The starting design is a 66-residue minibinder set against hypoxanthine phosphoribosyltransferase from Thomasclavelia.

Target sequence: MHKDIKEILISGDQISAKCKELGAIIDKDYEGKEVLLVGLLKGSVPFMAELSKYLNTDVTFDYMNVSSYEGVESKTLVVKQDLKEDVSGKNVLIVEDILDTGKTLFNVKEMLLKRKANSVKIVTMLDKEEGRVFEMKADYVGFKIPNAFVVGYGLDFNERYRQLPYVGILKEDCYK

Starting design: SEEGLREAKDPDGNLVYVLDIEKLTDDEVDDIIEDAEDNGYDVYPVYDEDGEISQYVLERRKRRRQ

The binder's third strand pairs, backbone to backbone, with the target strand bearing Leu77 and Val79. Its first strand runs along the target loop from Tyr69 to Gly71, and its other strands also reach target Tyr69. All structures and outcomes here come from computation, not experiment.

Each trial mutates the current lead, the best binder so far, which stays in place unless a variant beats it.

## Trial 1: Pro45

Problem: Binder Pro45, in the third strand, makes a backbone hydrogen bond with target Val79. Is predicted binding preserved with tyrosine in its place?

Solution: No, it is predicted to fall. The variant cannot be placed on the target with confidence, so its contacts are unknown. Proline may help shape the strand for pairing.

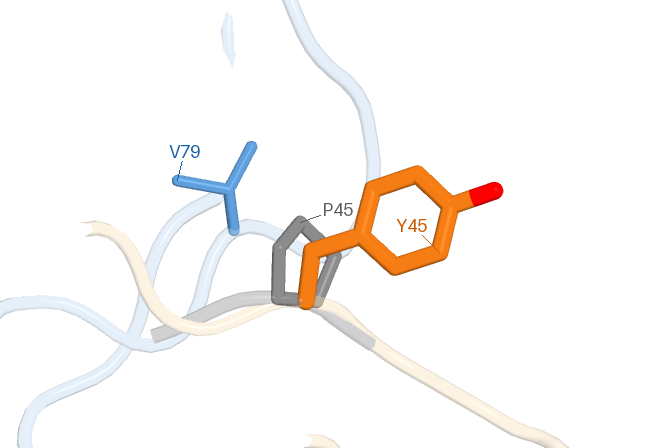
Tyrosine (orange) in place of Pro45 (gray), with target Val79 (blue). These views use one predicted model apiece and draw its polar contacts as dashes; only those that persist from model to model count as bonds in the text.

## Trial 2: Tyr44

Problem: Binder Tyr44, in the third strand, packs against target Lys80. Does phenylalanine in its place improve modelled recognition?

Solution: No, modelled recognition is about the same. The ring still meets Lys80, suggesting that the hydroxyl is dispensable. Elsewhere, binder Glu49 loses a hydrogen bond to target Lys114.

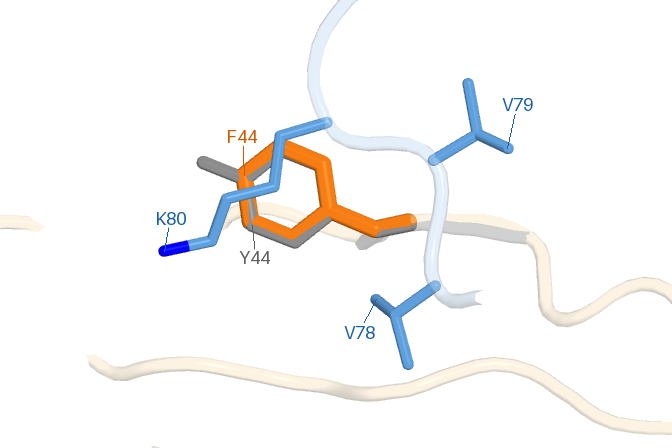
Phenylalanine in place of Tyr44, with target Val78, Val79 and Lys80.

## Trial 3: Glu59

Problem: Binder Glu59, in the fourth strand, packs against and hydrogen-bonds to target Tyr69, and forms a salt bridge with target Lys80. Would I expect to regret ordering glutamine in its place?

Solution: Not really; predicted binding hardly changes. Glutamine keeps only the hydrogen bond, which may matter more than the charge.

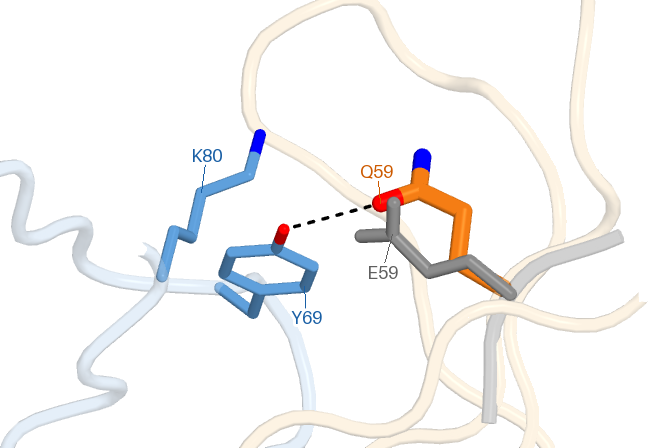
Glutamine in place of Glu59, with target Tyr69 and Lys80.

## Trial 4: Pro11

Problem: Binder Pro11, in a loop, rests against target Tyr69. With aspartate in its place, is binding predicted to be tighter?

Solution: No, it is predicted to be weaker. Aspartate only grazes target Ser68, although binder Glu49 gains a salt bridge with target Lys75. The loop probably misses proline's rigid, nonpolar ring.

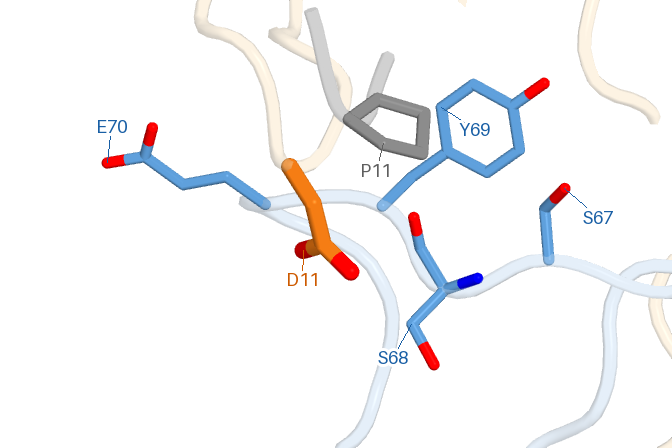
Aspartate in place of Pro11, with target Ser67, Ser68, Tyr69 and Glu70.

## Trial 5: Pro11 and Tyr47

Problem: Binder Pro11 touches target Tyr69, while binder Tyr47, in the third strand, pairs with target Leu77 and packs against Val79 and Met111. Is there any predicted benefit from aspartate in place of Pro11 plus threonine in place of Tyr47?

Solution: None; the pair is a predicted liability, and its placement on the target is uncertain. Aspartate already does poorly alone, so threonine's share is unknown.

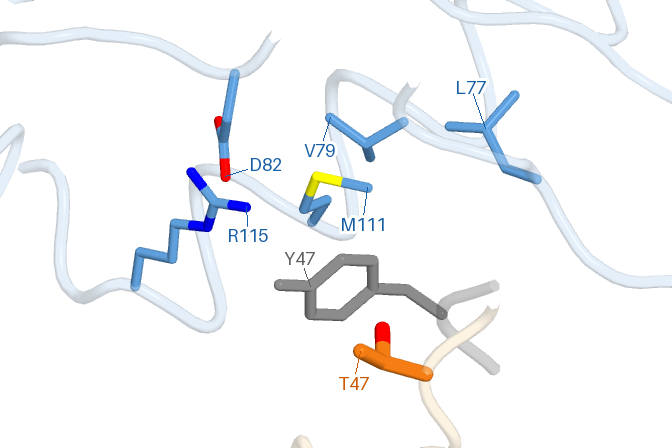
Threonine in place of Tyr47, with target Leu77, Val79 and Met111.

## Trial 6: Gln55

Problem: Binder Gln55, in the fourth strand, just brushes target Val72. Is predicted binding preserved with alanine in its place?

Solution: Preserved and improved, in the prediction, so this becomes the current lead. Alanine makes no lasting target contact, and binder Val46 stops packing against target Val78. The contacts do not explain the gain.

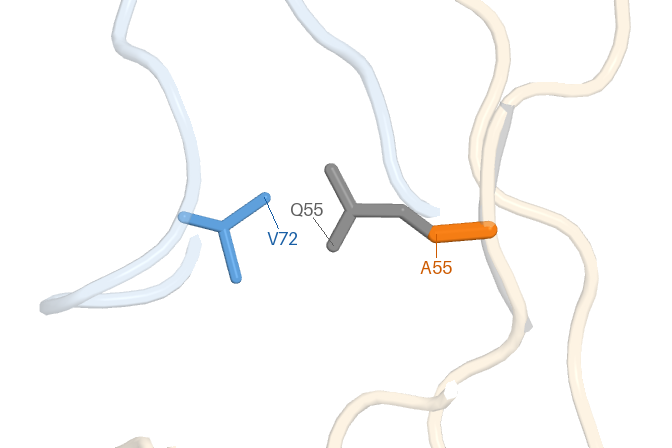
Alanine in place of Gln55, with target Val72.

## Trial 7: Glu37

Problem: Binder Glu37, in the helix, has no stable contact with the target. Does arginine in its place improve modelled recognition?

Solution: No, modelled recognition is unaffected. Arginine finds no partner either, so the reversed charge is probably too distant to matter.

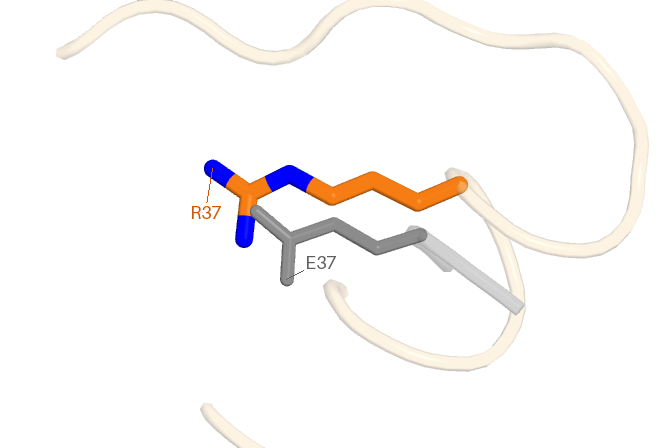
Arginine in place of Glu37, with no target residue near enough to draw.

## Trial 8: Asp38

Problem: Binder Asp38, also in the helix, lies clear of the target. Would I expect to regret ordering asparagine in its place?

Solution: Not really; predicted binding holds level. Asparagine also stays clear, which likely makes the lost charge unimportant.

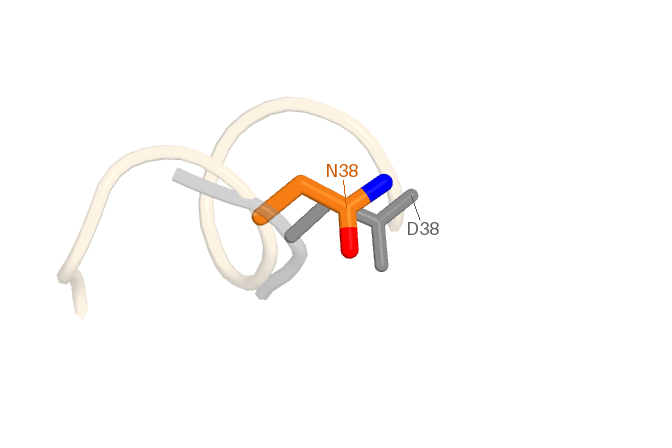
Asparagine in place of Asp38, with no target residue near enough to draw.

## Trial 9: Glu49

Problem: Binder Glu49, in a loop, packs against target Lys75. With glycine in its place, is binding predicted to be tighter?

Solution: No, predicted binding is essentially unchanged. Glycine only skims target Lys75 and Lys114, so the glutamate side chain seems to contribute little.

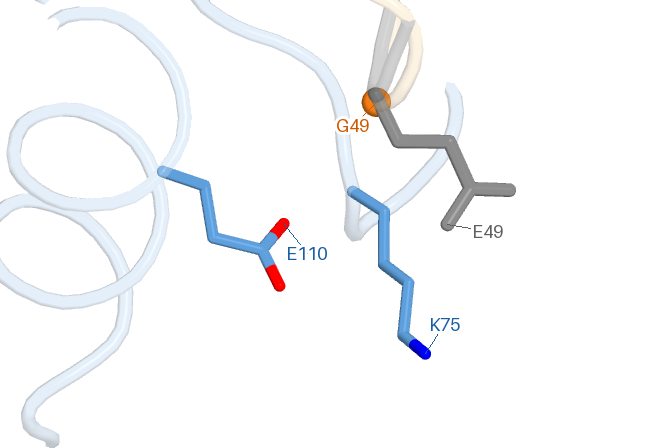
Glycine in place of Glu49, with target Lys75 and Glu110.

## Trial 10: Tyr47

Problem: Binder Tyr47 pairs with target Leu77 and lies against Val79 and Met111. Is there any predicted benefit from tryptophan in its place?

Solution: No benefit and no harm are predicted. Tryptophan keeps all these contacts, so either aromatic ring apparently covers this hydrophobic patch.

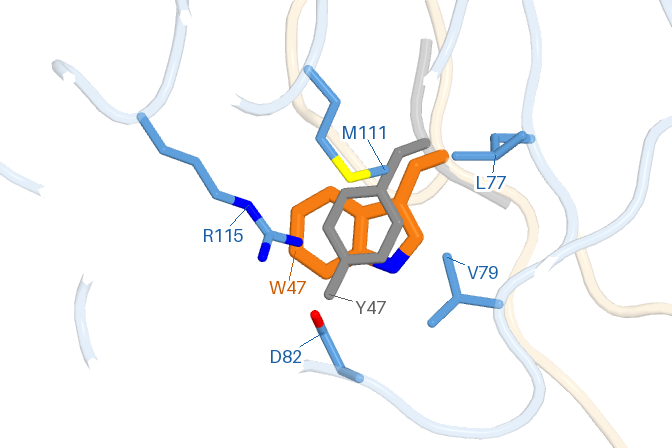
Tryptophan in place of Tyr47, with target Leu77, Val79 and Met111.

## Trial 11: Tyr44

Problem: Binder Tyr44 leans on target Lys80. Is predicted binding preserved with isoleucine in its place?

Solution: No, it is predicted to drop. Isoleucine still touches Lys80, and binder Val46 regains target Val78. Since phenylalanine is tolerated, a flat ring may suit lysine's long carbon chain better than a branched group does.

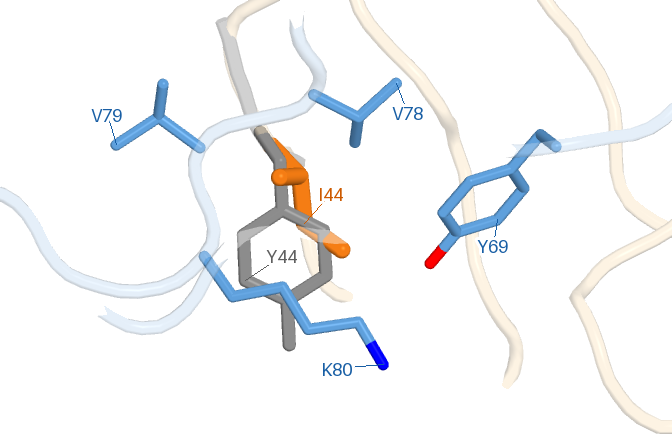
Isoleucine in place of Tyr44, with target Tyr69, Val78 and Lys80.

## Trial 12: Glu59

Problem: Binder Glu59 engages both Tyr69 and Lys80 of the target. Does tyrosine in its place improve modelled recognition?

Solution: No, modelled recognition worsens. Tyrosine packs against Lys80 but loses the salt bridge and its contacts with Tyr69, while binder Ala8 leaves target Gly71. The hydrogen bond to Tyr69, which glutamine keeps, is plausibly the costly loss.

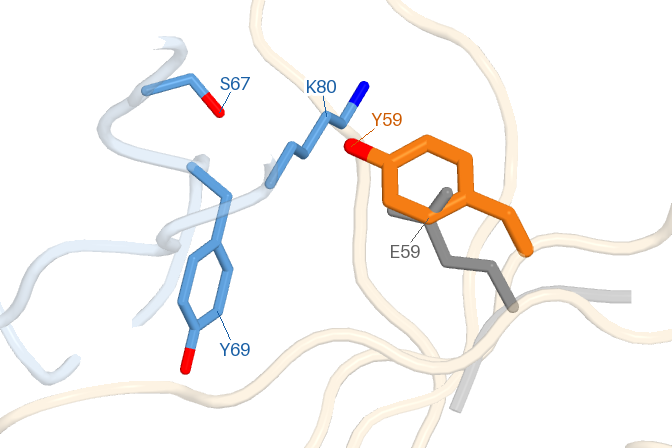
Tyrosine in place of Glu59, with target Ser67, Tyr69 and Lys80.

## Trial 13: Glu2 and Val16

Problem: Binder Glu2, in a loop, makes no lasting target contact, while binder Val16, in the second strand, packs against target Tyr69. Would I expect to regret ordering tyrosine in place of Glu2 plus alanine in place of Val16?

Solution: No, predicted binding improves, and both mutations join the current lead. Tyr2 stays off the target, and Ala16 still meets Tyr69, though binder Pro11 and Glu59 stop packing there. The smaller side chain might let that ring settle differently, but neither mutation is tested alone.

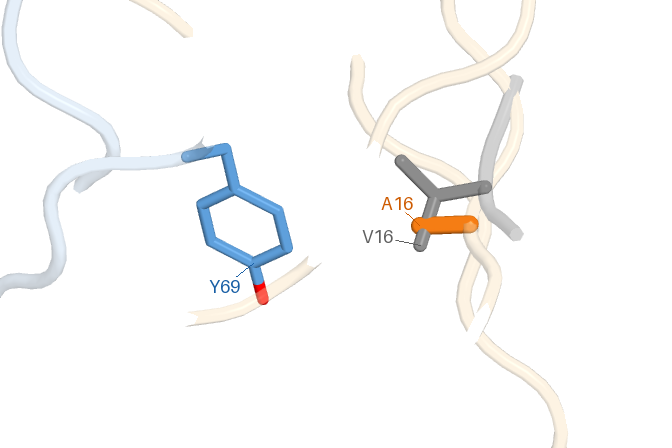
Alanine in place of Val16, with target Tyr69.

## Trial 14: Ala8

Problem: Binder Ala8, in the first strand, sits against target Gly71. With glutamate in its place, is binding predicted to be tighter?

Solution: No, it is predicted to be weaker. Glutamate still touches Gly71 and binder Pro11 regains target Tyr69, but binder Lys9 loses its backbone hydrogen bond with target Glu70. A larger, acidic residue may crowd or repel this loop.

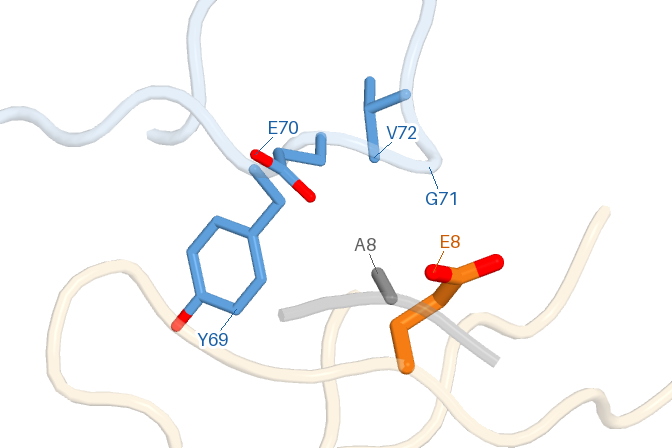
Glutamate in place of Ala8, with target Tyr69, Glu70, Gly71 and Val72.

## Trial 15: Val46

Problem: Binder Val46, in the third strand, packs against target Thr76 and Val78 in the current lead. Is there any predicted benefit from methionine in its place?

Solution: Yes, a benefit is predicted, and the mutation is carried forward. Methionine keeps these contacts and reaches target Val72, its flexible chain probably filling nonpolar space that valine cannot.

Elsewhere, binder Glu49 gains a backbone hydrogen bond with target Lys75, and binder Pro11 and Glu59 pack against target Ser67 and Tyr69, respectively. Binder Arg6 and Ala8 let go of target Gly71.

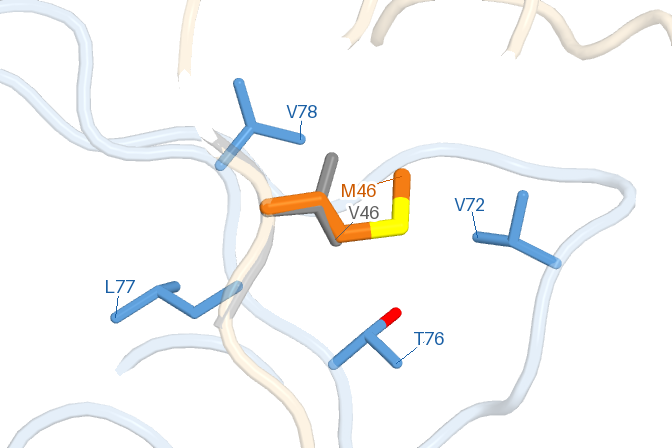
Methionine in place of Val46, with target Val72, Thr76 and Val78.

## Trial 16: Tyr44

Problem: Binder Tyr44 now covers target Val78 as well as Lys80. Is predicted binding preserved with glutamate in its place?

Solution: No, it is predicted to fall sharply. Glutamate touches Lys80 without forming a salt bridge and loses Val78, while binder Ala8 loses target Tyr69. An opposite charge seems a poor substitute for an aromatic surface here.

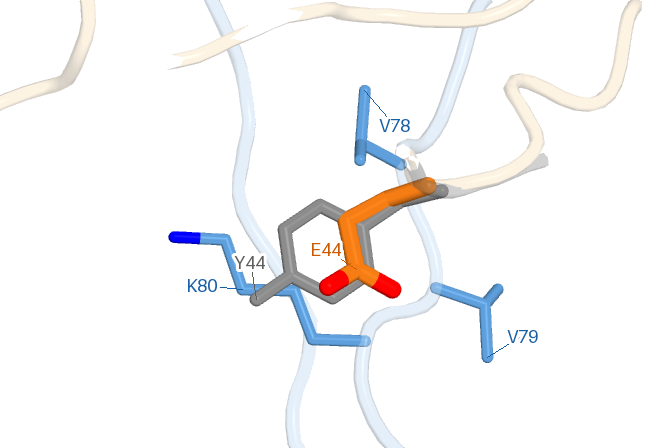
Glutamate in place of Tyr44, with target Val78, Val79 and Lys80.

## Trial 17: Tyr47

Problem: Binder Tyr47 still pairs with target Leu77 and spans Val79 and Met111. Does asparagine in its place improve modelled recognition?

Solution: No, modelled recognition declines. Asparagine keeps Leu77 and Met111 but loses Val79, and binder Glu49 loses its backbone bond with target Lys75. Asparagine is probably too small and polar for this patch.

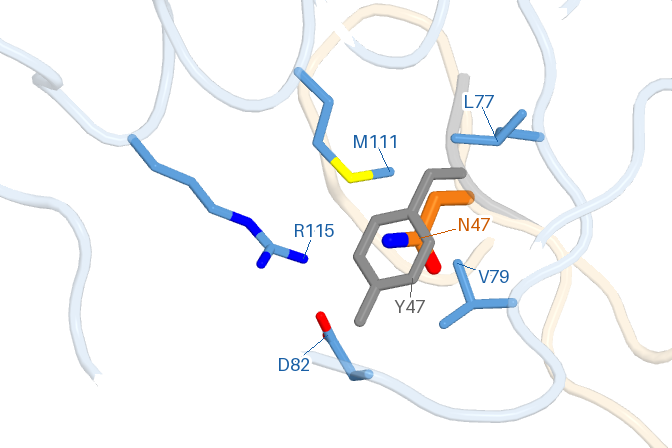
Asparagine in place of Tyr47, with target Leu77, Val79 and Met111.

## Trial 18: Val18 and Asp48

Problem: Binder Val18, in the second strand, grazes target Val72, and binder Asp48, in a loop, grazes target Lys75 and Thr76. Would I expect to regret ordering isoleucine in place of Val18 plus glutamine in place of Asp48?

Solution: Probably; predicted binding gets worse. Isoleucine packs against Val72, while glutamine's contacts remain faint. Binder Glu49 gains a salt bridge with Lys75, and binder Ala8 loses target Tyr69. These shifts offer no clear explanation, and neither mutation can be singled out.

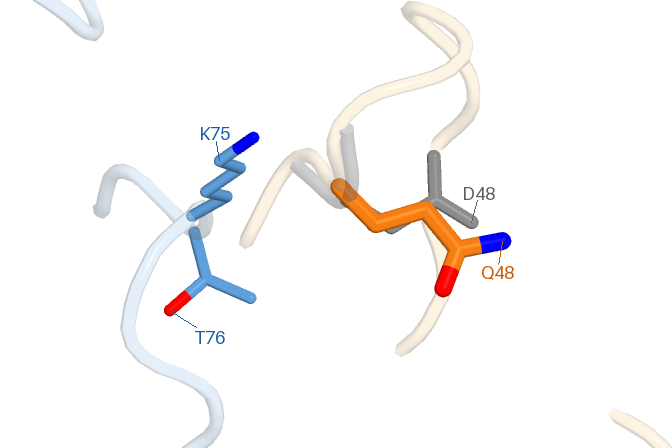
Glutamine in place of Asp48, with target Lys75 and Thr76.

## What the predictions favor

The best design comes from trial 15 and carries Tyr2, Ala16, Met46 and Ala55. It is predicted to bind far better than the start, with a confidently modelled interface.

Final design: SYEGLREAKDPDGNLAYVLDIEKLTDDEVDDIIEDAEDNGYDVYPMYDEDGEISAYVLERRKRRRQ

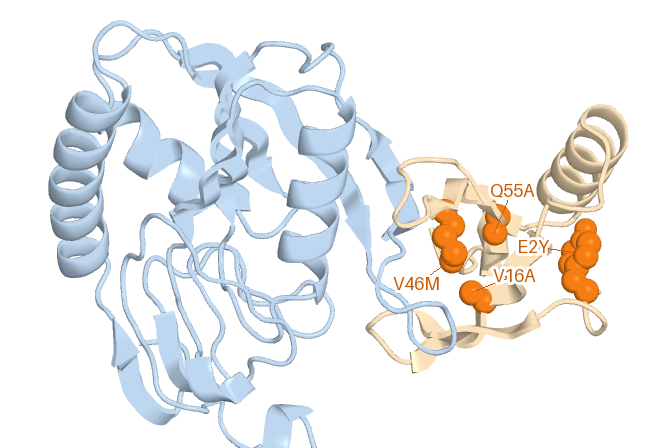
The final complex, with the target pale blue, the binder pale orange and the side chains that differ from the start as orange spheres.

The predictions favor a binder strand that pairs with target Lys75, Leu77 and Val79 and presents broad nonpolar side chains. That means an aromatic ring at binder position 44 over target Val78 and Lys80, proline at 45, methionine at 46 reaching target Val72, and tyrosine or tryptophan at 47 over target Val79 and Met111.

Around target Tyr69, they favor binder Ala8, Pro11 and a hydrogen-bonding glutamate or glutamine at 59, with binder Lys9 pairing with target Glu70. Binder Asp10 and Val57 also touch Tyr69 but are untested. Alanine is favored at 55, and at 16 when accompanied by Tyr2.

The predictions argue against acidic residues at binder positions 8, 11 and 44, against giving up the rings at 44 and 47, and against tyrosine at 45 or 59. The charge changes tried at 37, 38 and 49 make little predicted difference.